Student: What surface does this nanobody cover on its target, an EthD family reductase from Actinomycetota?

The target sequence: MFKAMIMLTRRDDLTHEQFAHWWLQEHAPMARELPDVRRIVFNLVEQTPDAPCDGITELWFDSREEFDAAYATEIGKNVAADSLAHLTSRLRLFVDEQSVA

The starting nanobody: QVQLQESGGGLVQAGGSLRLSCAASGRTFSTLAMGWYRQAPGKEREFVATIDWSGSTSYADSVKGRFTISRDNAKNTVYLQMNSLKPEDTAVYYCAAEEEYYSPSGSYQHIARVYWGQGTQVTVSS

Predicted starting complex, target first:
Amino acid sequence: MFKAMIMLTRRDDLTHEQFAHWWLQEHAPMARELPDVRRIVFNLVEQTPDAPCDGITELWFDSREEFDAAYATEIGKNVAADSLAHLTSRLRLFVDEQSVA
Amino acid sequence: QVQLQESGGGLVQAGGSLRLSCAASGRTFSTLAMGWYRQAPGKEREFVATIDWSGSTSYADSVKGRFTISRDNAKNTVYLQMNSLKPEDTAVYYCAAEEEYYSPSGSYQHIARVYWGQGTQVTVSS
């Protein structure tokens, strides 16, 4: 199982509430259509003065190759472009998930 | 820092054409991925077209075949040629530049900053 974690920082002209509305109500239905995605979790980051980002997406795929293929499709390109239209930065980390409990 | 200035917007009849320009300053333009986005009143900002540093392009389905993005690295300028314009193309058009850091090992992908222009209005009348 391959996992990506995506840290999202909203565009400067958006409030946290405007970001959350777009992300959870408009973007999430698009992201659900990513080909071969096994699981998606959206984590809305607690709004504090020193919060390092606004949201963290977790994505599970069978492999890195399936992750790359999903984002190469028209659906995947549209998902990524919709995301960037609302962000000032985006960091994708590819992780080795270790269950400890 | 990257500063972006759009120009070329205006009023045009349906079926007409416009060319938008975006001048960039403050950093080596040839290493940036450039794009056009648009926002109609009451709607979310949406992707229109991108062009990467190698000249590879991508388009939204709604504009494919009608719009062409290009870049002139000698002039630090990206263009959007808009043909066969429709009333639904009416929006403020924003230029964007992406500052990317590439992981050599492939362990992460980082767009450290997206820079936005101030926008140029395009109005297509029926």

Tutor: It covers a beta strand and the helices nearby. The binder's CDR3 loop runs along the strand, making backbone hydrogen bonds from target T88 to F94, while its framework rests against helical residues such as target A81, A85 and H86. All structures and outcomes here are predicted by computation, not measured in a laboratory. Each mutant is compared with the parent, meaning the best design so far.

Student: Binder V114 lies against target T88 and shares a backbone hydrogen bond with it. What does V114->A do?

Tutor: The mutant ranks far worse and is dropped. It has no reliable modelled placement on the target, so new contacts cannot be described. Alanine can make the same backbone bond, which suggests that valine's extra bulk is what is missed.

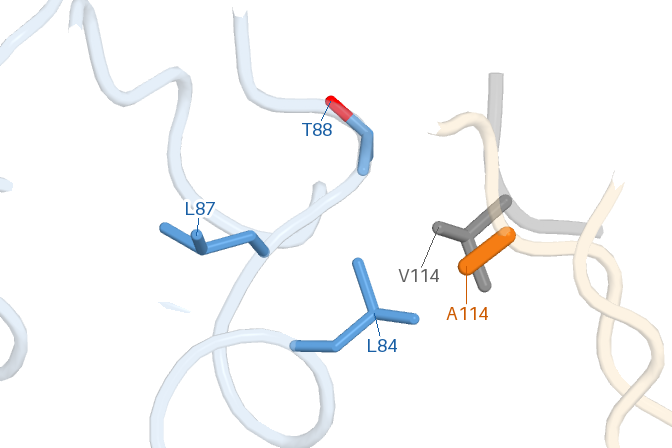
Binder V114->A beside target L84, L87 and T88, with the old side chain gray, the new one orange and target residues blue. In every panel, a dashed line is a polar contact in that particular model; the text counts only contacts that most of the models share.

Student: Binder G106 hydrogen-bonds to target R64 through its backbone. How does G106->K fare?

Tutor: It is predicted to be neutral, so the parent stays. The bond to target R64 survives, probably because it needs no particular side chain.

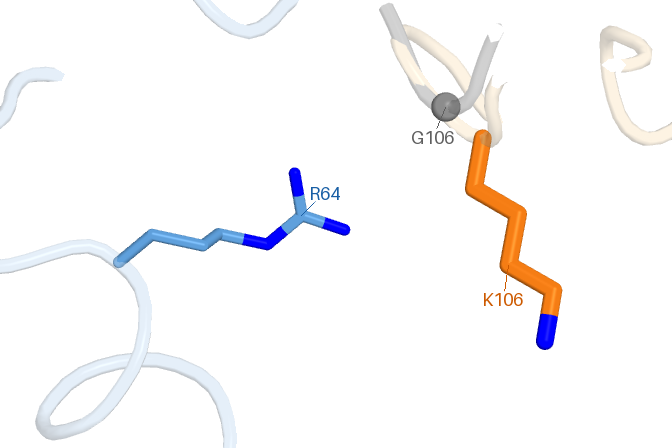
Binder G106->K with target R64.

Student: What about I111->D with V114->H? Binder I111 touches target L84 and pairs with the backbone of target R90, while V114 holds target T88.

Tutor: That is a far poorer predicted binder, with no dependable docking, and it is discarded. Putting polar groups in place of two hydrophobic side chains probably spoils the packing, though their separate effects are unknown.

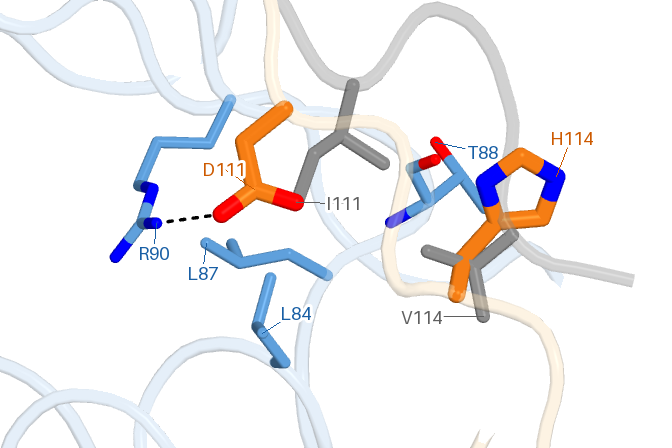
Binder I111->D and V114->H near target L84, L87, T88 and R90.

Student: Binder A112 only grazes target T88 and S89, whereas R113 forms a salt bridge with target D12 and a hydrogen bond to T88. What follows from A112->D and R113->Y?

Tutor: The pair ranks worse and is not kept. Aspartate remains in marginal contact, and tyrosine offers only a hydrogen bond to target D12. Binder Q109 gains a bond to target R90, but framework E44 loses its contacts with target W22, E26 and H86. Removing a positive charge and adding a negative one near target D12 may contribute.

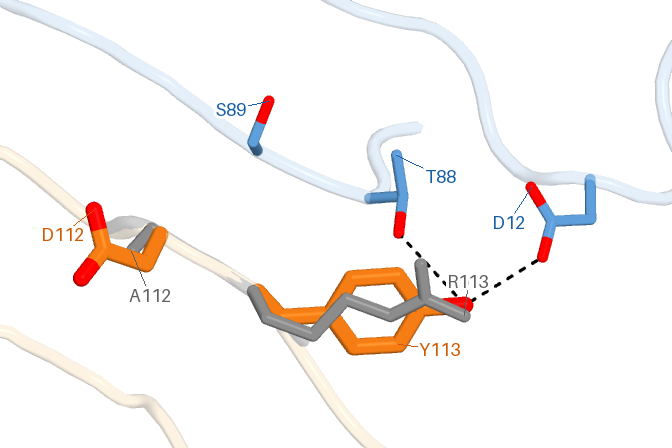
Binder R113->Y and A112->D with target D12, T88 and S89.

Student: And Q109->E with V114->H? Binder Q109 pairs with the backbone of target R92, makes another hydrogen bond to it, and leans on R92 and F94. Binder V114 sits on target T88.

Tutor: This combination is predicted to be strongly deleterious, so the parent stands. No trustworthy complex emerges. Both mutants containing V114->H behave this way, which casts suspicion on histidine without isolating it.

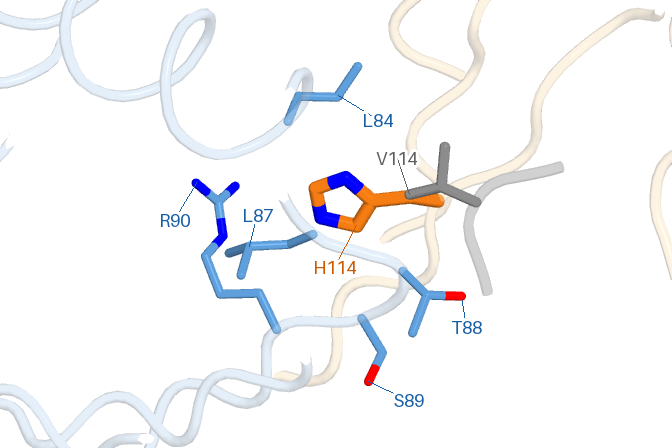
Binder V114->H among target L84, L87, T88, S89 and R90.

Student: Suppose G106->L, Y108->L and R113->I come together. The glycine bonds to target R64, the tyrosine covers target L91 and L93, and the arginine engages target D12 and T88.

Tutor: The result is a poorer predicted binder and is set aside. Binder L106 has no lasting contact, and L108 and I113 merely skim the strand. Binder H110 and A112 gain backbone bonds to target R92 and R90, but binder S107 loses its bond to target F94. The new pairing apparently cannot repay the lost contacts.

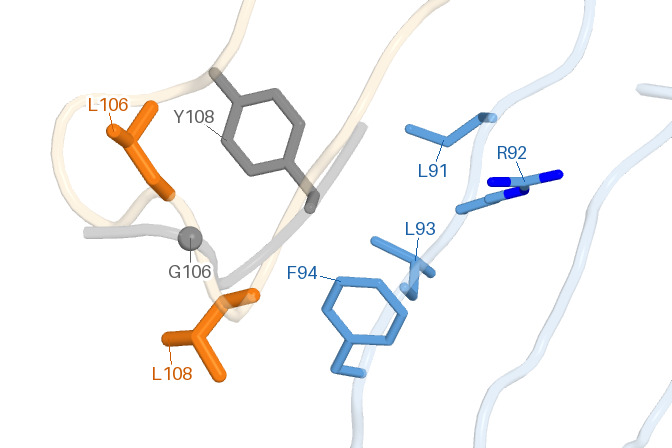
Binder Y108->L and G106->L with target L91, R92, L93 and F94.

Student: In CDR1, binder L32 and A33 have no consistent contact with the target. What happens with L32->F and A33->L?

Tutor: They rank far worse and are rejected. The binder's position becomes uncertain, and direct contacts do not explain why. The larger side chains might disturb the nanobody's own fold or the seating of CDR3.

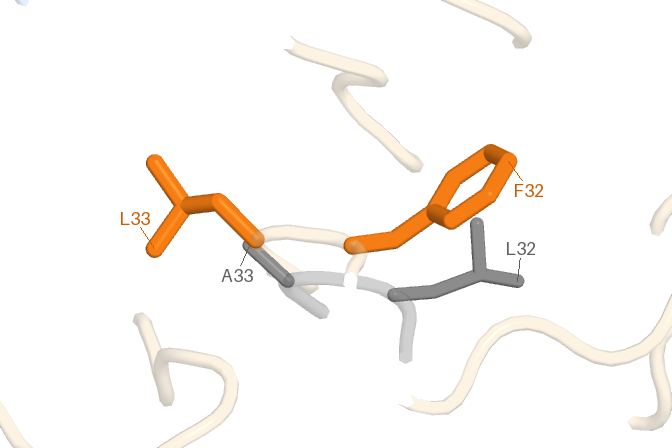
Binder L32->F and A33->L, with no target residue near enough to draw.

Student: What does Q109->Y do alone, given the glutamine's bonds to target R92 and its packing against R92 and F94?

Tutor: It gives a better predicted binder, which becomes the parent. The tyrosine itself only brushes target L91 through F94, but the strand pairing slides by one residue. Binder Y108 replaces S107 as the backbone partner of target F94, giving up its packing on L91 and L93. Binder H110 now pairs with target R92, and binder I111 meets target L91. The gain may come from this new register, although a similar shift did not rescue the mutant containing Y108->L.

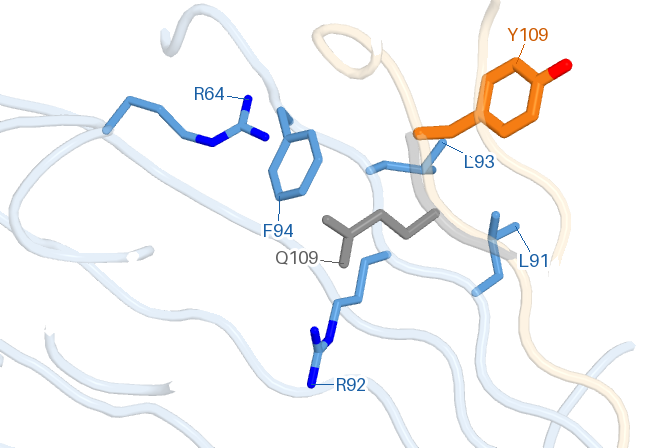
Binder Q109->Y with target R64, L91, R92, L93 and F94.

Student: In this parent, binder S107 lightly touches target R64 and F94, H110 pairs with target R92, and R113 just reaches target T88 and S89. How about S107->W, H110->Y and R113->T?

Tutor: Together they are predicted to be deleterious and are not adopted. Binder Y110 keeps the backbone bond, adds another hydrogen bond to target R92 and rests on R92 and F94, while W107 and T113 stay peripheral. Binder E98 gains a salt bridge with target R90, and binder G106 loses its bond to target R64. With so much gained, the contacts do not readily explain the decline.

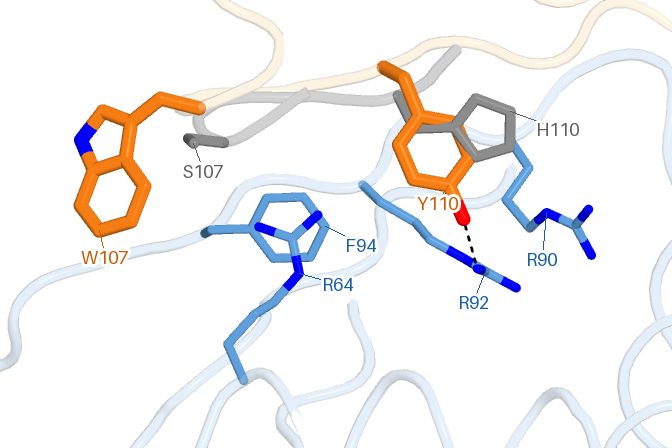
Binder H110->Y and S107->W near target R64, R90, R92 and F94.

Student: Binder Y108 and A112 pair with the backbones of target F94 and R90, and S107 sits loosely by target R64 and F94. What comes of S107->Y, Y108->P and A112->G?

Tutor: The mutant ranks worse, leaving the parent in place. Both backbone bonds persist, but binder Y107 finds no stable partner. Despite new packing on target L84 and K77, the framework loses packing on target W22 and H86 and a salt bridge from binder R45 to target D13. Proline and glycine generally suit strands poorly, which may matter here.

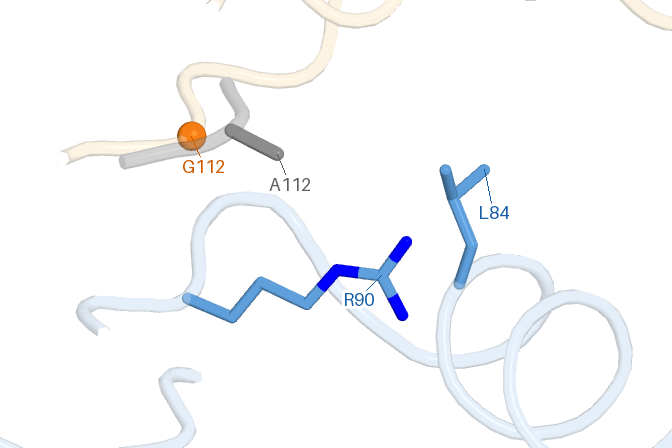
Binder A112->G with target L84 and R90.

Student: And S107->I by itself, where serine hardly meets target R64 and F94?

Tutor: It ranks about the same and is not carried forward. Isoleucine is just as loosely engaged, although binder Y109 now settles on target L93. This position seems to offer little for a larger side chain to grip.

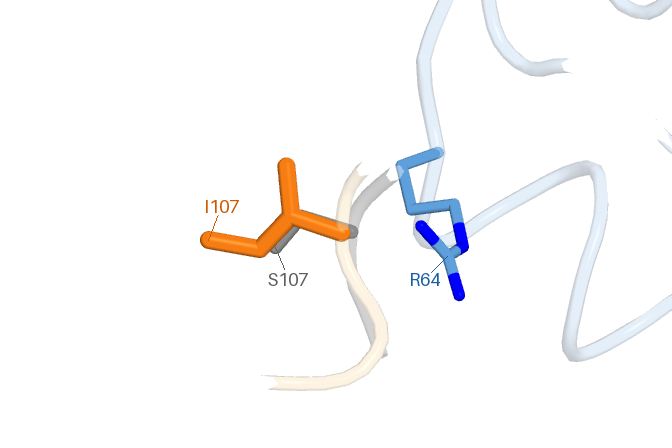
Binder S107->I beside target R64.

Student: What if S107->G accompanies V114->I? The serine skims target R64 and F94, while the valine touches target L84 and T88 and pairs with the T88 backbone.

Tutor: The pair is predicted to be beneficial, and both substitutions enter the parent. Binder I114 retains valine's contacts and also reaches target L87 and S89. Binder G107 stays marginal, and G106 loses its bond to target R64. Isoleucine's extra carbon plausibly fills the hydrophobic patch more fully, consistent with the alanine result, but a contribution from glycine cannot be excluded.

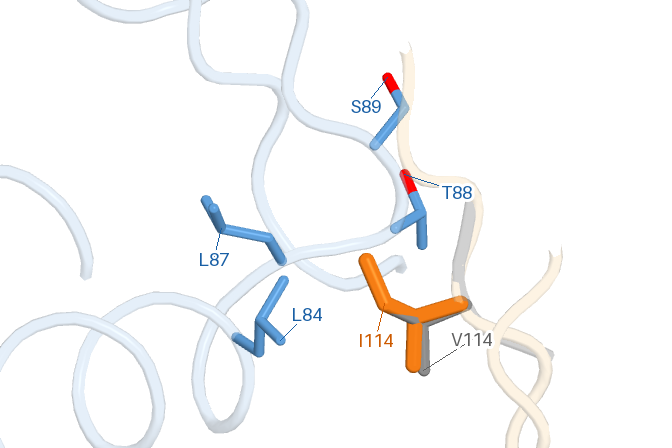
Binder V114->I among target L84, L87, T88 and S89.

Student: Binder H110 and A112 make backbone bonds to target R92 and R90, and R113 grazes target T88 and S89. What is predicted for H110->N, A112->L and R113->K?

Tutor: This mutant ranks better and takes over as the parent. Both backbone bonds remain, binder L112 adds packing against target L84 and R90, and binder K113 stays at the margin. Leucine suits the nonpolar surface of a neighboring leucine and an arginine's carbon chain, so it is a plausible source of the gain, though no mutant isolates it.

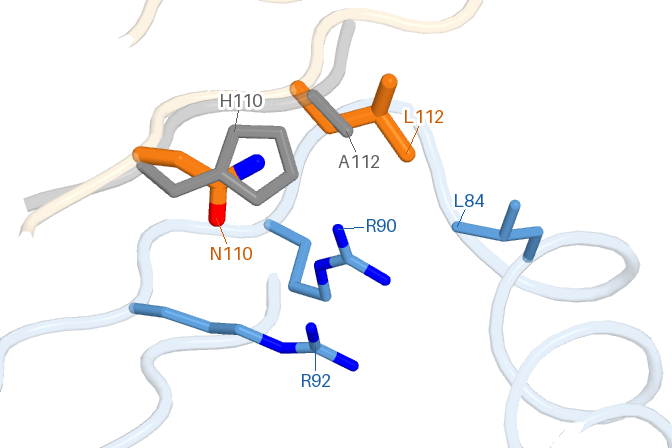
Binder A112->L and H110->N with target L84, R90 and R92.

Student: Binder Y109 now rests on target L93. What does Y109->M change?

Tutor: It is an about equally good predicted binder, so tyrosine stays. Methionine touches both target L91 and L93, suggesting that these leucines accept a flexible hydrophobic chain as readily as a ring.

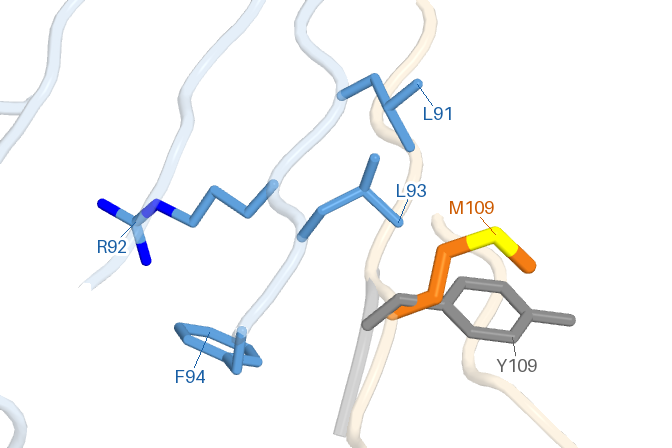
Binder Y109->M alongside target L91, R92, L93 and F94.

Student: Binder E98 makes only glancing contact with target L84. How does E98->D come out?

Tutor: The substitution is predicted to be deleterious, and glutamate is retained. Aspartate makes the same faint contact, so the interface offers no clear explanation. Glutamate's longer reach might help support the loop.

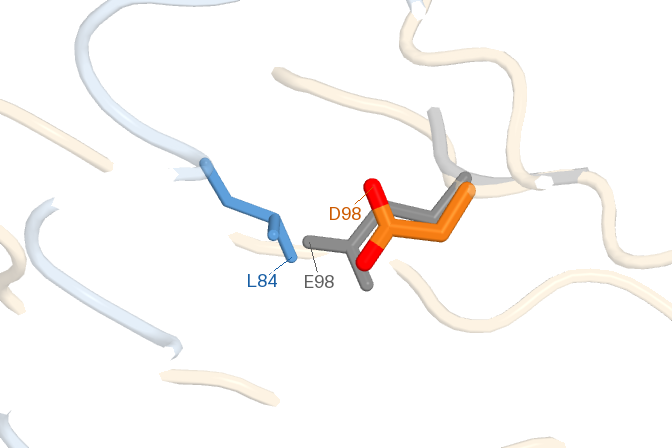
Binder E98->D near target L84.

Student: And N110->S, where the asparagine pairs with the backbone of target R92?

Tutor: The ranking is essentially unchanged, so asparagine remains. Serine preserves the pairing, which suggests that this position works mainly through its backbone.

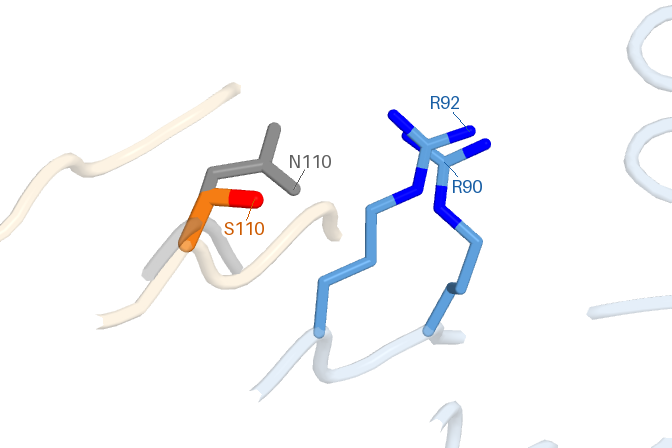
Binder N110->S with target R90 and R92.

Student: Which design is best overall?

Tutor: The one carrying S107->G, Q109->Y, H110->N, A112->L, R113->K and V114->I. It is a far better predicted binder than the start, and its interface is modelled with confidence.

Its sequence: QVQLQESGGGLVQAGGSLRLSCAASGRTFSTLAMGWYRQAPGKEREFVATIDWSGSTSYADSVKGRFTISRDNAKNTVYLQMNSLKPEDTAVYYCAAEEEYYSPSGGYYNILKIYWGQGTQVTVSS

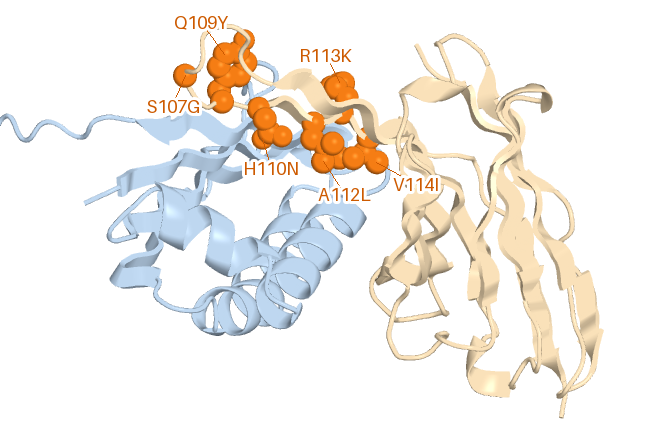
The whole final complex, with the target pale blue, the binder pale orange and side chains that differ from the start as orange spheres.

Student: So what does this target want from a binder?

Tutor: The predictions favor a CDR3 that pairs with the target strand, with binder positions 108, 110, 112 and 114 making backbone bonds to target F94, R92, R90 and T88. They favor hydrophobic side chains along it: binder L112 and I114 around target L84, binder I111 on target L91, and tyrosine or methionine at binder 109 on target L93. A small polar residue suffices at binder 110, and bulk at 107 shows no benefit. The framework covers the helical side, with binder Y37, R45 and W116 on target A85, binder F47 on target A81, and binder E44 on target W22 and H86.

The predictions disfavor shrinking binder 114 to alanine or shortening binder E98. With less certainty, because the substitutions came in groups, they also argue against polar replacements at binder 111 and 114, aspartate or glycine at 112, proline at 108, and extra bulk at 32 and 33.